Student: What is the target, and where does the binder sit on it?

Tutor: It is a DUF4180 domain-containing protein from Bacteroidota. The site is mostly helical, with hydrophobic side chains bordered by polar and charged ones.

Student: The target sequence is: MEIQFEFYENGETKVAELLSRTLIHSAAEMLDIMMGAYYQGASSLIIHQGHLSGSFFDLKTGVAGDILQKFSTYRMRLAIIGKFDNFSSKSLADFIRESNKFGRINFCGNIEEARLALSK

The starting design, a 67-residue minibinder, is: MSEKALSRLEAYLKKQGMTYEEFKEKAKDEKYEMAMEFKVFLYENFDEEDILSDEEIEELIDEVLNQ

A model of the two together, with the target as the first chain:
């Protein structure tokens, strides 16, 4: 199945939004999608919460940390659009808060917030 | 460095397959990226009462860089 993006010009950067209805279970799967966007000229990726398997939000799986490392290694930024106002644990809440401060992986409520986060 | 901080660093190095010298060199180049990766490792591997505070992590990295 072909992976499809919508592209935005965000000042001097190009941002890809993942349109395909795919479920990402691992950092390796995310890397494939990230590199697809990269080869089309994007320096940042937007996905929706529904693109991520529950394993991302279960910190004990290590999936979130692995994905962070991939984006850091390739100097790509990520924004995830969804609802992040109901946390299953303090550790997940802390991760989301600190991740938003750091800016490599950003948790946003809508496309406008995502584009703003990625413009910094 | 406290015994707790040393214990957490050793666990991180073992998980990453990284030597202390490699950690130090990476921290020199990308201090804040390393701090965030270490912090996420702590969230993933320890209970809330067993992780290091933000200040403790910064002190650990600063101590490593000033050695």
């Amino acid at each position: 199945m072909e992976i499809q993006f919508e592209f935005y010009e965000n000042g001097e950067t190009k941002v890809a939004e993942l349109l395909s209805r795919t479920l990402i279970h691992s950092a390796a799967e995310m890397l494939d999608i990230m590199m697809g966007a990269y080869y089309q000229g994007a320096s940042s990726l937007i996905i929706h919460q529904g693109h991520l398997s529950g394993s991302f939000f279960d910190l004990k799986t290590g999936v979130a940390g692995d994905i962070l490392q991939k984006f850091s290694t390739y100097r790509m930024r990520l924004a995830i659009i969804g609802k992040f106002d109901n946390f299953s644990s303090k550790s997940l809440a802390d991760f989301i808060r600190e991740s938003n401060k750091f800016g490599r992986i950003n948790f946003c409520g809508n496309i406008e917030e995502a584009r703003l986060a990625l413009s910094k | 460095m406290s015994e707790k901080a040393l214990s957490r660093l050793e666990a991180y190095l073992k998980k990453q397959g990284m030597t202390y010298e490699e950690f130090k060199e990476k921290a020199k180049d990308e201090k804040y990226e390393m701090a965030m990766e270490f912090k996420v490792f702590l969230y993933e591997n320890f209970d809330e009462e067993d992780i290091l505070s933000d200040e403790e992590i910064e002190e650990l990295i600063d101590e490593v860089l000033n050695q």

How do they meet?

Tutor: Every structure and outcome here is a computed prediction, with nothing measured. The binder's third helix supplies most contacts: Met36, Glu37, Val40 and Tyr43 lie against a target surface that includes Leu68, Phe95 and Phe102. The best design so far is our baseline, and mutations are always in the binder.

Student: How does glutamate 44 to glutamine affect recognition of the target?

Tutor: Predicted recognition suffers. Glu44, in helix 3, touches the target's Leu59 and Gly62 and hydrogen-bonds to the Gly65 backbone. Glutamine keeps the length without the charge, but the variant has no reliable placement, so its contacts are unknown.

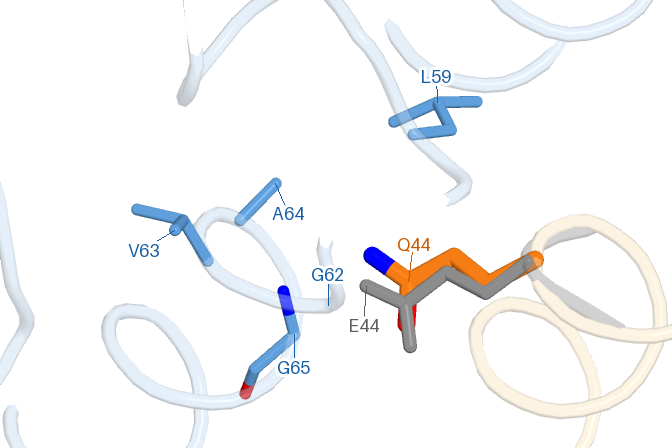
Glutamate 44 to glutamine, overlaid on the baseline pose near Leu59, Gly62 and Gly65, with the old side chain gray, the new orange and target residues blue. Each close-up shows one of several predicted models, with close polar atoms joined by dashes; the text goes by what most predictions agree on, which may be fewer bonds.

Student: Is binding worse or better with alanine 27 to leucine and methionine 36 to leucine?

Tutor: Predicted to be worse. Ala27, in helix 2, has no steady target contact, while Met36 rests against the target's Glu98, Ser99 and Phe102. The pose becomes uncertain. Branched leucine may fit less well than flexible methionine, though either mutation could be responsible.

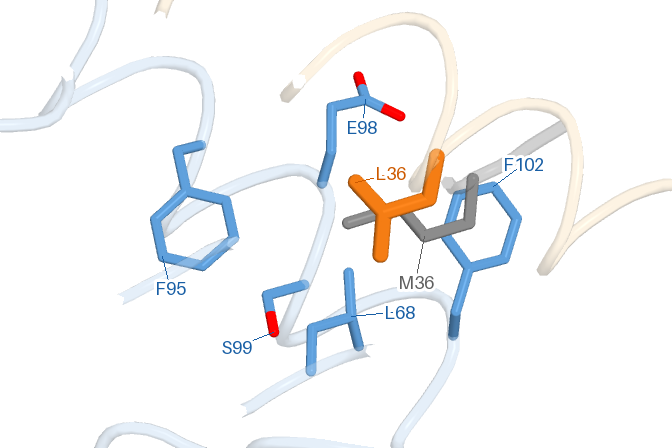
Methionine 36 to leucine near the target's Glu98, Ser99 and Phe102.

Student: Up, down or flat: binding after tyrosine 32 to phenylalanine and glutamate 44 to isoleucine?

Tutor: Down, in the prediction, with no dependable pose. Tyr32, in helix 3, only grazes the target's Phe102. Isoleucine's side chain cannot hydrogen-bond to Gly65 as Glu44 does, which may be the greater loss.

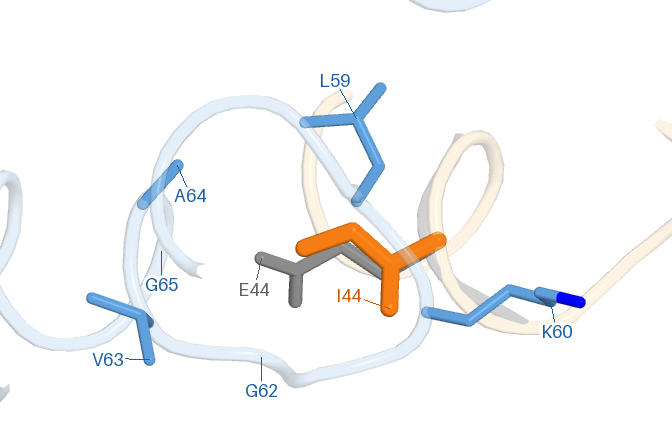
Glutamate 44 to isoleucine, overlaid on the baseline pose near the target's Leu59, Gly62 and Gly65.

Student: Is binding preserved, improved or reduced following glutamate 44 to glutamine and glutamate 48 to leucine?

Tutor: Predicted binding is reduced, and the placement is unclear. Glu48, in a loop, lies against the target's Lys90, whose charge leucine cannot complement. But Gln44 alone already does worse, so leucine's share is unknown.

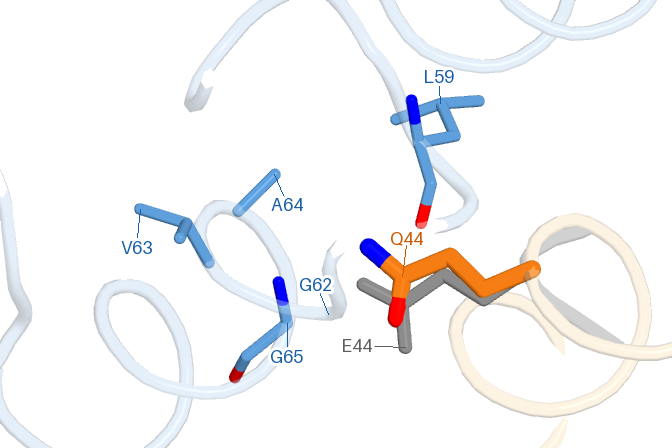
Glutamate 44 to glutamine, overlaid on the baseline pose beside the target's Leu59 and Gly65.

Student: What do methionine 36 to glycine and glutamate 37 to proline do for recognition?

Tutor: Modelled recognition suffers, and no clear pose emerges. Glycine removes the side chain that reaches the target's Phe102, and proline replaces the one lying on Leu68 and Gln69. Both also tend to destabilise helices, so helix 3 itself may be disturbed.

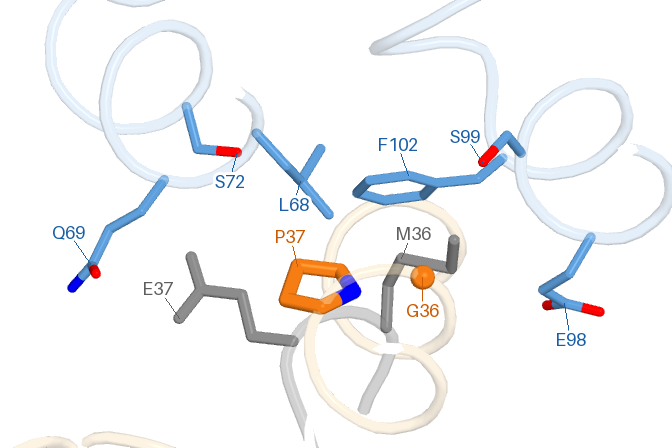
Methionine 36 to glycine and glutamate 37 to proline near the target's Leu68, Gln69 and Phe102.

Student: Worse or better with glutamate 44 to isoleucine alone?

Tutor: Worse, as computed, again without a settled pose. This mutation needs no help from Phe32 to do harm. A branched hydrocarbon probably suits the target's exposed Gly65 backbone poorly.

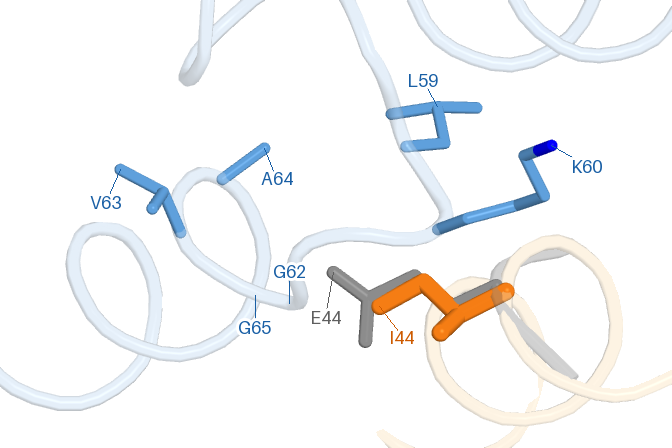
Glutamate 44 to isoleucine, overlaid on the baseline pose near the target's Leu59, Ala64 and Gly65.

Student: Up, down or flat after glutamate 37 to phenylalanine?

Tutor: Predicted binding is far up. Phe37 keeps glutamate's contacts with the target's Leu68 and Gln69 and adds Ser72. The binder's Met36 now also reaches Leu68 and Phe95, although its Gln16 loses a hydrogen bond to Gln69. An aromatic ring probably covers hydrophobic Leu68 better than a charged group does. This becomes the baseline.

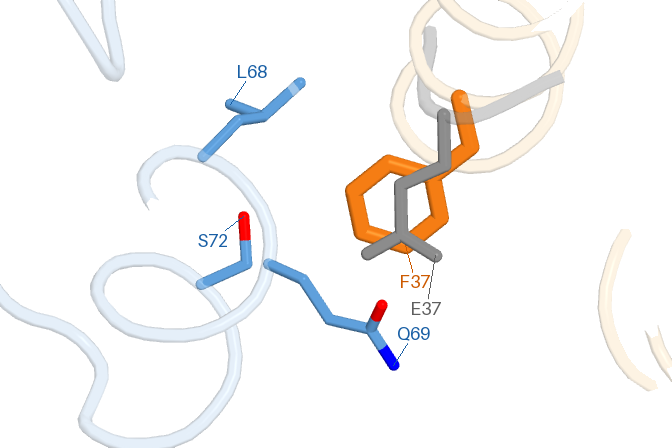
Glutamate 37 to phenylalanine beside the target's Leu68, Gln69 and Ser72.

Student: Is binding preserved, improved or reduced following glutamate 33 to methionine and phenylalanine 37 to leucine?

Tutor: Greatly reduced, in the prediction, with the placement in doubt. Glu33, in helix 3, touches the target's Phe102 and hydrogen-bonds to Ser72. Methionine is a poor partner for that bond, and leucine offers Leu68 less surface than a ring. Either could matter.

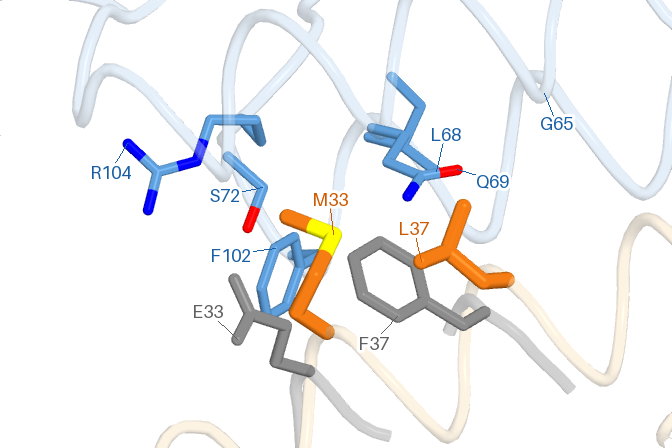
Glutamate 33 to methionine and phenylalanine 37 to leucine near the target's Leu68, Ser72 and Phe102.

Student: How does recognition respond to glutamate 30 to aspartate and glutamate 44 to aspartate?

Tutor: Predicted recognition suffers badly, leaving no trustworthy pose. Glu30, in a loop, forms a salt bridge with the target's Arg75, and Glu44 bonds to Gly65. Aspartate keeps the charge but is one carbon shorter, so it may fall short of either partner.

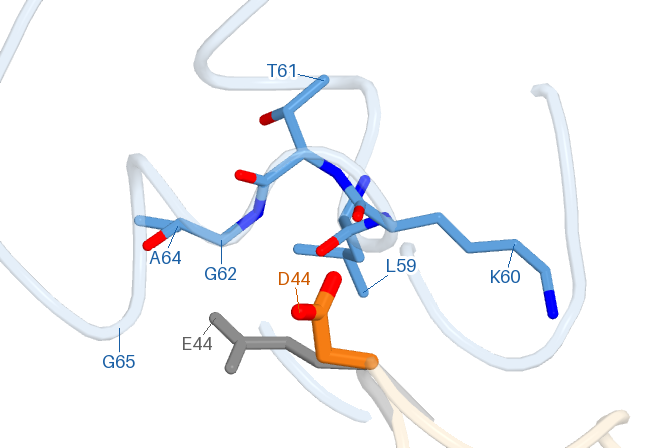
Glutamate 44 to aspartate, overlaid on the baseline pose near the target's Leu59, Gly62 and Gly65.

Student: Worse or better with glutamate 30 to aspartate and tyrosine 32 to glutamate?

Tutor: Better, by prediction, and both mutations enter the baseline. Asp30 loses the bridge to the target's Arg75, and Glu32 only brushes Phe102, as tyrosine did, so the contacts don't explain the gain. The bridge looks dispensable, which points to Asp44 as the previous variant's problem.

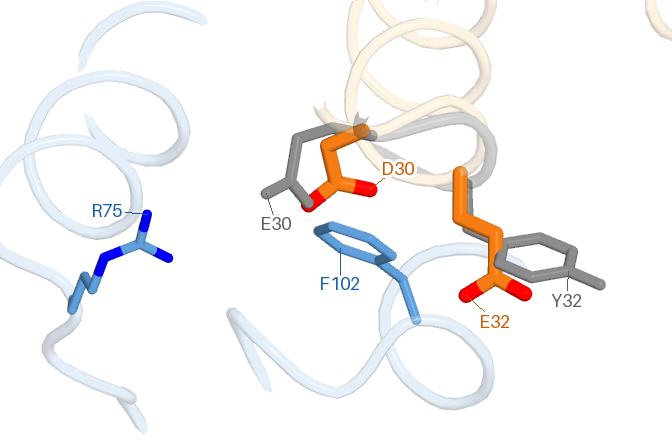
Tyrosine 32 to glutamate and glutamate 30 to aspartate with the target's Arg75 and Phe102.

Student: Up, down or flat after glutamate 32 to lysine and valine 40 to tryptophan?

Tutor: Far down in the model, with no convincing placement. Val40, midway along helix 3, sits against the target's Phe95, where tryptophan may be too bulky. Lys32 also reverses a charge at the interface's edge, and the two effects can't be separated.

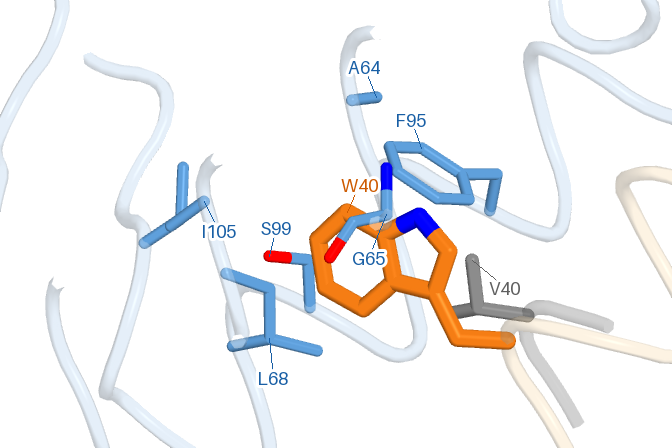
Valine 40 to tryptophan near the target's Leu68, Phe95 and Ser99.

Student: Is binding preserved, improved or reduced following methionine 34 to glutamine and glutamate 44 to glutamine?

Tutor: Predicted binding is roughly preserved, and the baseline stays. Position 34, in helix 3, has no steady target contact either way. Gln44 keeps Leu59, Gly62 and the Gly65 hydrogen bond, and the binder's Gln16 regains its bond to Gln69. Unlike in the starting design, glutamine seems tolerated, perhaps because Phe37 now steadies the interface.

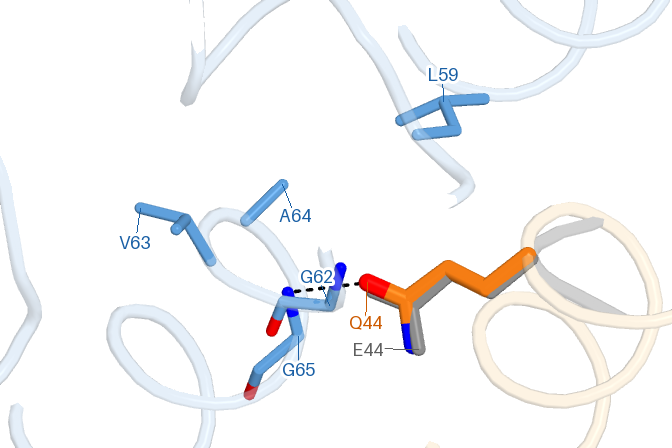
Glutamate 44 to glutamine beside the target's Leu59, Gly62 and Gly65.

Student: What happens to recognition with glutamate 44 to aspartate and glutamate 48 to aspartate?

Tutor: Computed recognition suffers severely, and the pose is unresolved. In this baseline, Glu48 forms a salt bridge with the target's Lys90 and a hydrogen bond to the Ser91 backbone. Shortening both side chains may put those partners and Gly65 out of reach.

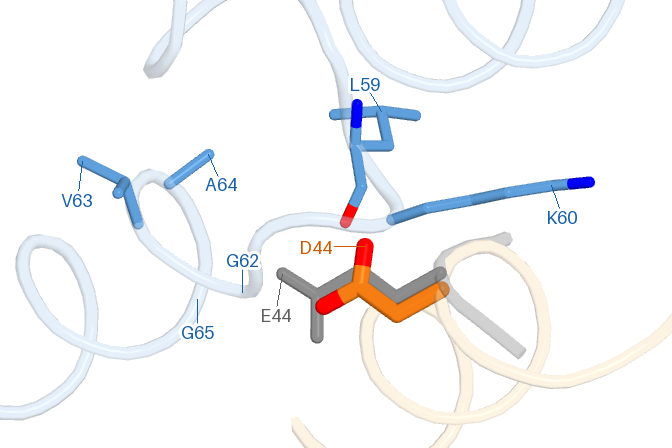
Glutamate 44 to aspartate near the target's Leu59, Gly62 and Gly65.

Student: Worse or better with glutamate 32 to aspartate and glutamate 44 to methionine?

Tutor: Predicted to be much worse, without a reliable pose. Glu32 has only a glancing contact with the target's Phe102 to lose. Methionine has the length for position 44 but lacks a good hydrogen-bonding tip for Gly65, making it the likelier, though unproven, cause.

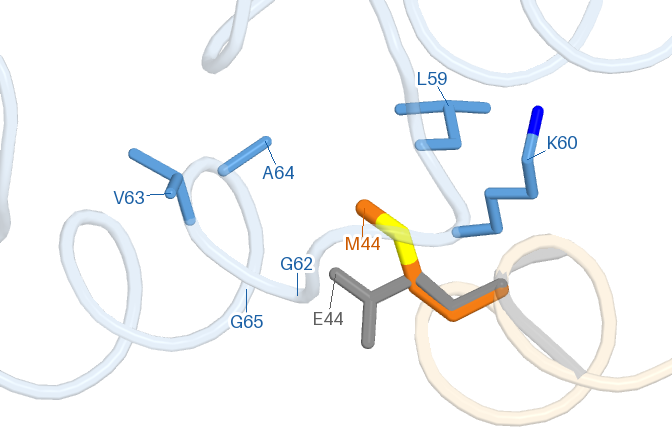
Glutamate 44 to methionine, overlaid on the baseline pose near the target's Leu59, Gly62 and Gly65.

Student: Up, down or flat after glutamate 44 to glutamine and isoleucine 57 to valine?

Tutor: Up, as predicted, and both join the baseline. Gln44 retains glutamate's contacts, while position 57, in helix 4, stays clear of steady target contact. The binder's Gln16 bonds to Gln69 again, Glu32 settles against Phe102, and Asp54 meets the target's Glu98. Smaller valine might let the helices adjust, but neither mutation is isolated here.

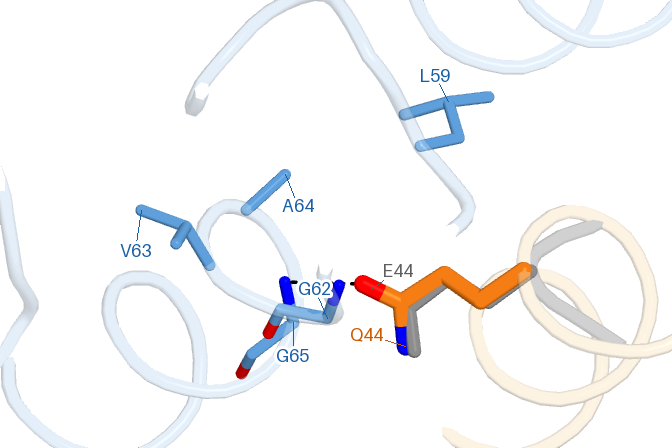
Glutamate 44 to glutamine with the target's Leu59, Gly62 and Gly65.

Student: Is binding preserved, improved or reduced following methionine 18 to leucine?

Tutor: Essentially preserved, in the prediction, so the baseline stands. This loop position makes no lasting target contact with either side chain, and both are similarly hydrophobic.

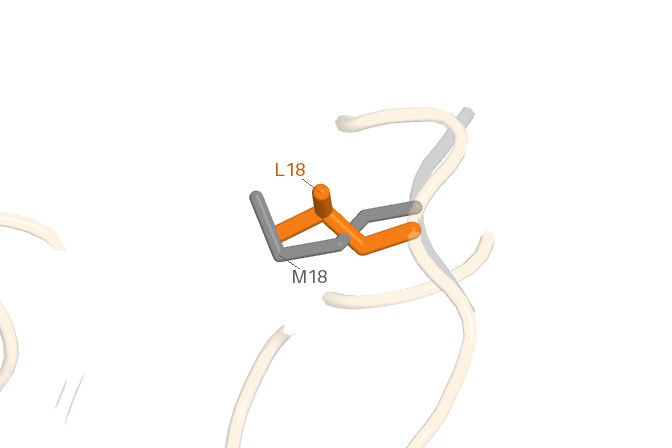
Methionine 18 to leucine, with no target residue close enough to draw.

Student: How does valine 40 to proline affect recognition?

Tutor: Predicted recognition suffers greatly, and the placement becomes uncertain. Val40 now touches the target's Leu68 and Phe95. Proline lacks the backbone hydrogen a helix needs and probably distorts helix 3 at the centre of the interface.

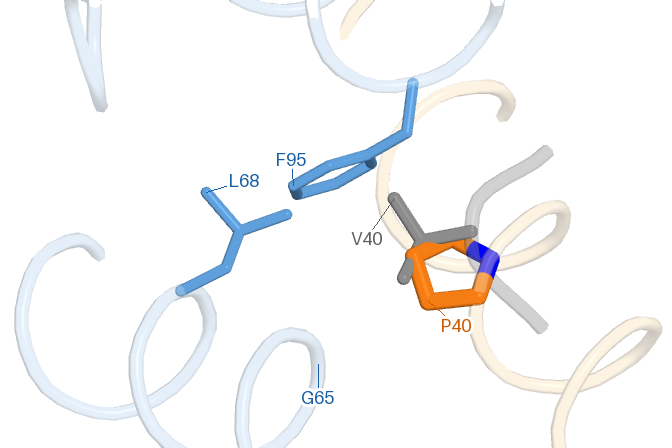
Valine 40 to proline near the target's Gly65, Leu68 and Phe95.

Student: Which design is best overall?

Tutor: The one carrying Asp30, Glu32, Phe37, Gln44 and Val57. It has a confidently modelled interface and far better predicted binding than the start.

Its sequence is: MSEKALSRLEAYLKKQGMTYEEFKEKAKDDKEEMAMFFKVFLYQNFDEEDILSDEEVEELIDEVLNQ

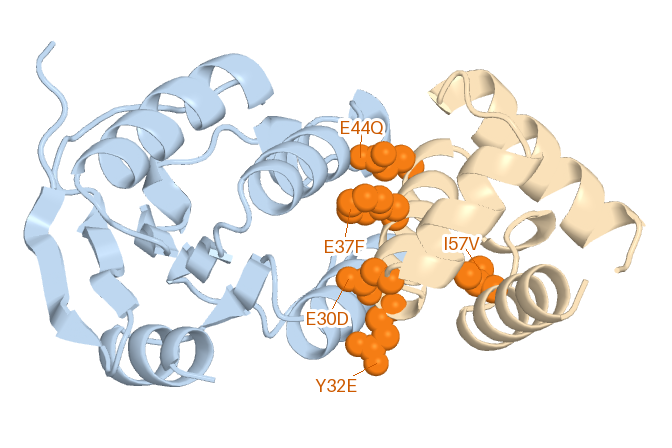
The final complex, with the target pale blue, the binder pale orange and side chains that differ from the start as orange spheres.

Student: So what does this target want from a binder?

Tutor: The predictions favor an unbroken helix laying hydrophobic side chains across the target's Leu68, Phe95 and Phe102. The clearest preference is phenylalanine at binder position 37, accompanied by flexible Met36, compact Val40 and aromatic Tyr43. Position 44 appears to need a long polar side chain for the Gly65 backbone: glutamate, or glutamine in the later designs. At the rim, the best design pairs its Lys39 with the target's Glu98, its Glu48 with Lys90 and its Asp54 with Arg97.

The predictions argue against proline in helix 3 and isoleucine at 44. Aspartate or methionine at 44 and tryptophan at 40 also look unfavorable, though they appear only alongside other mutations.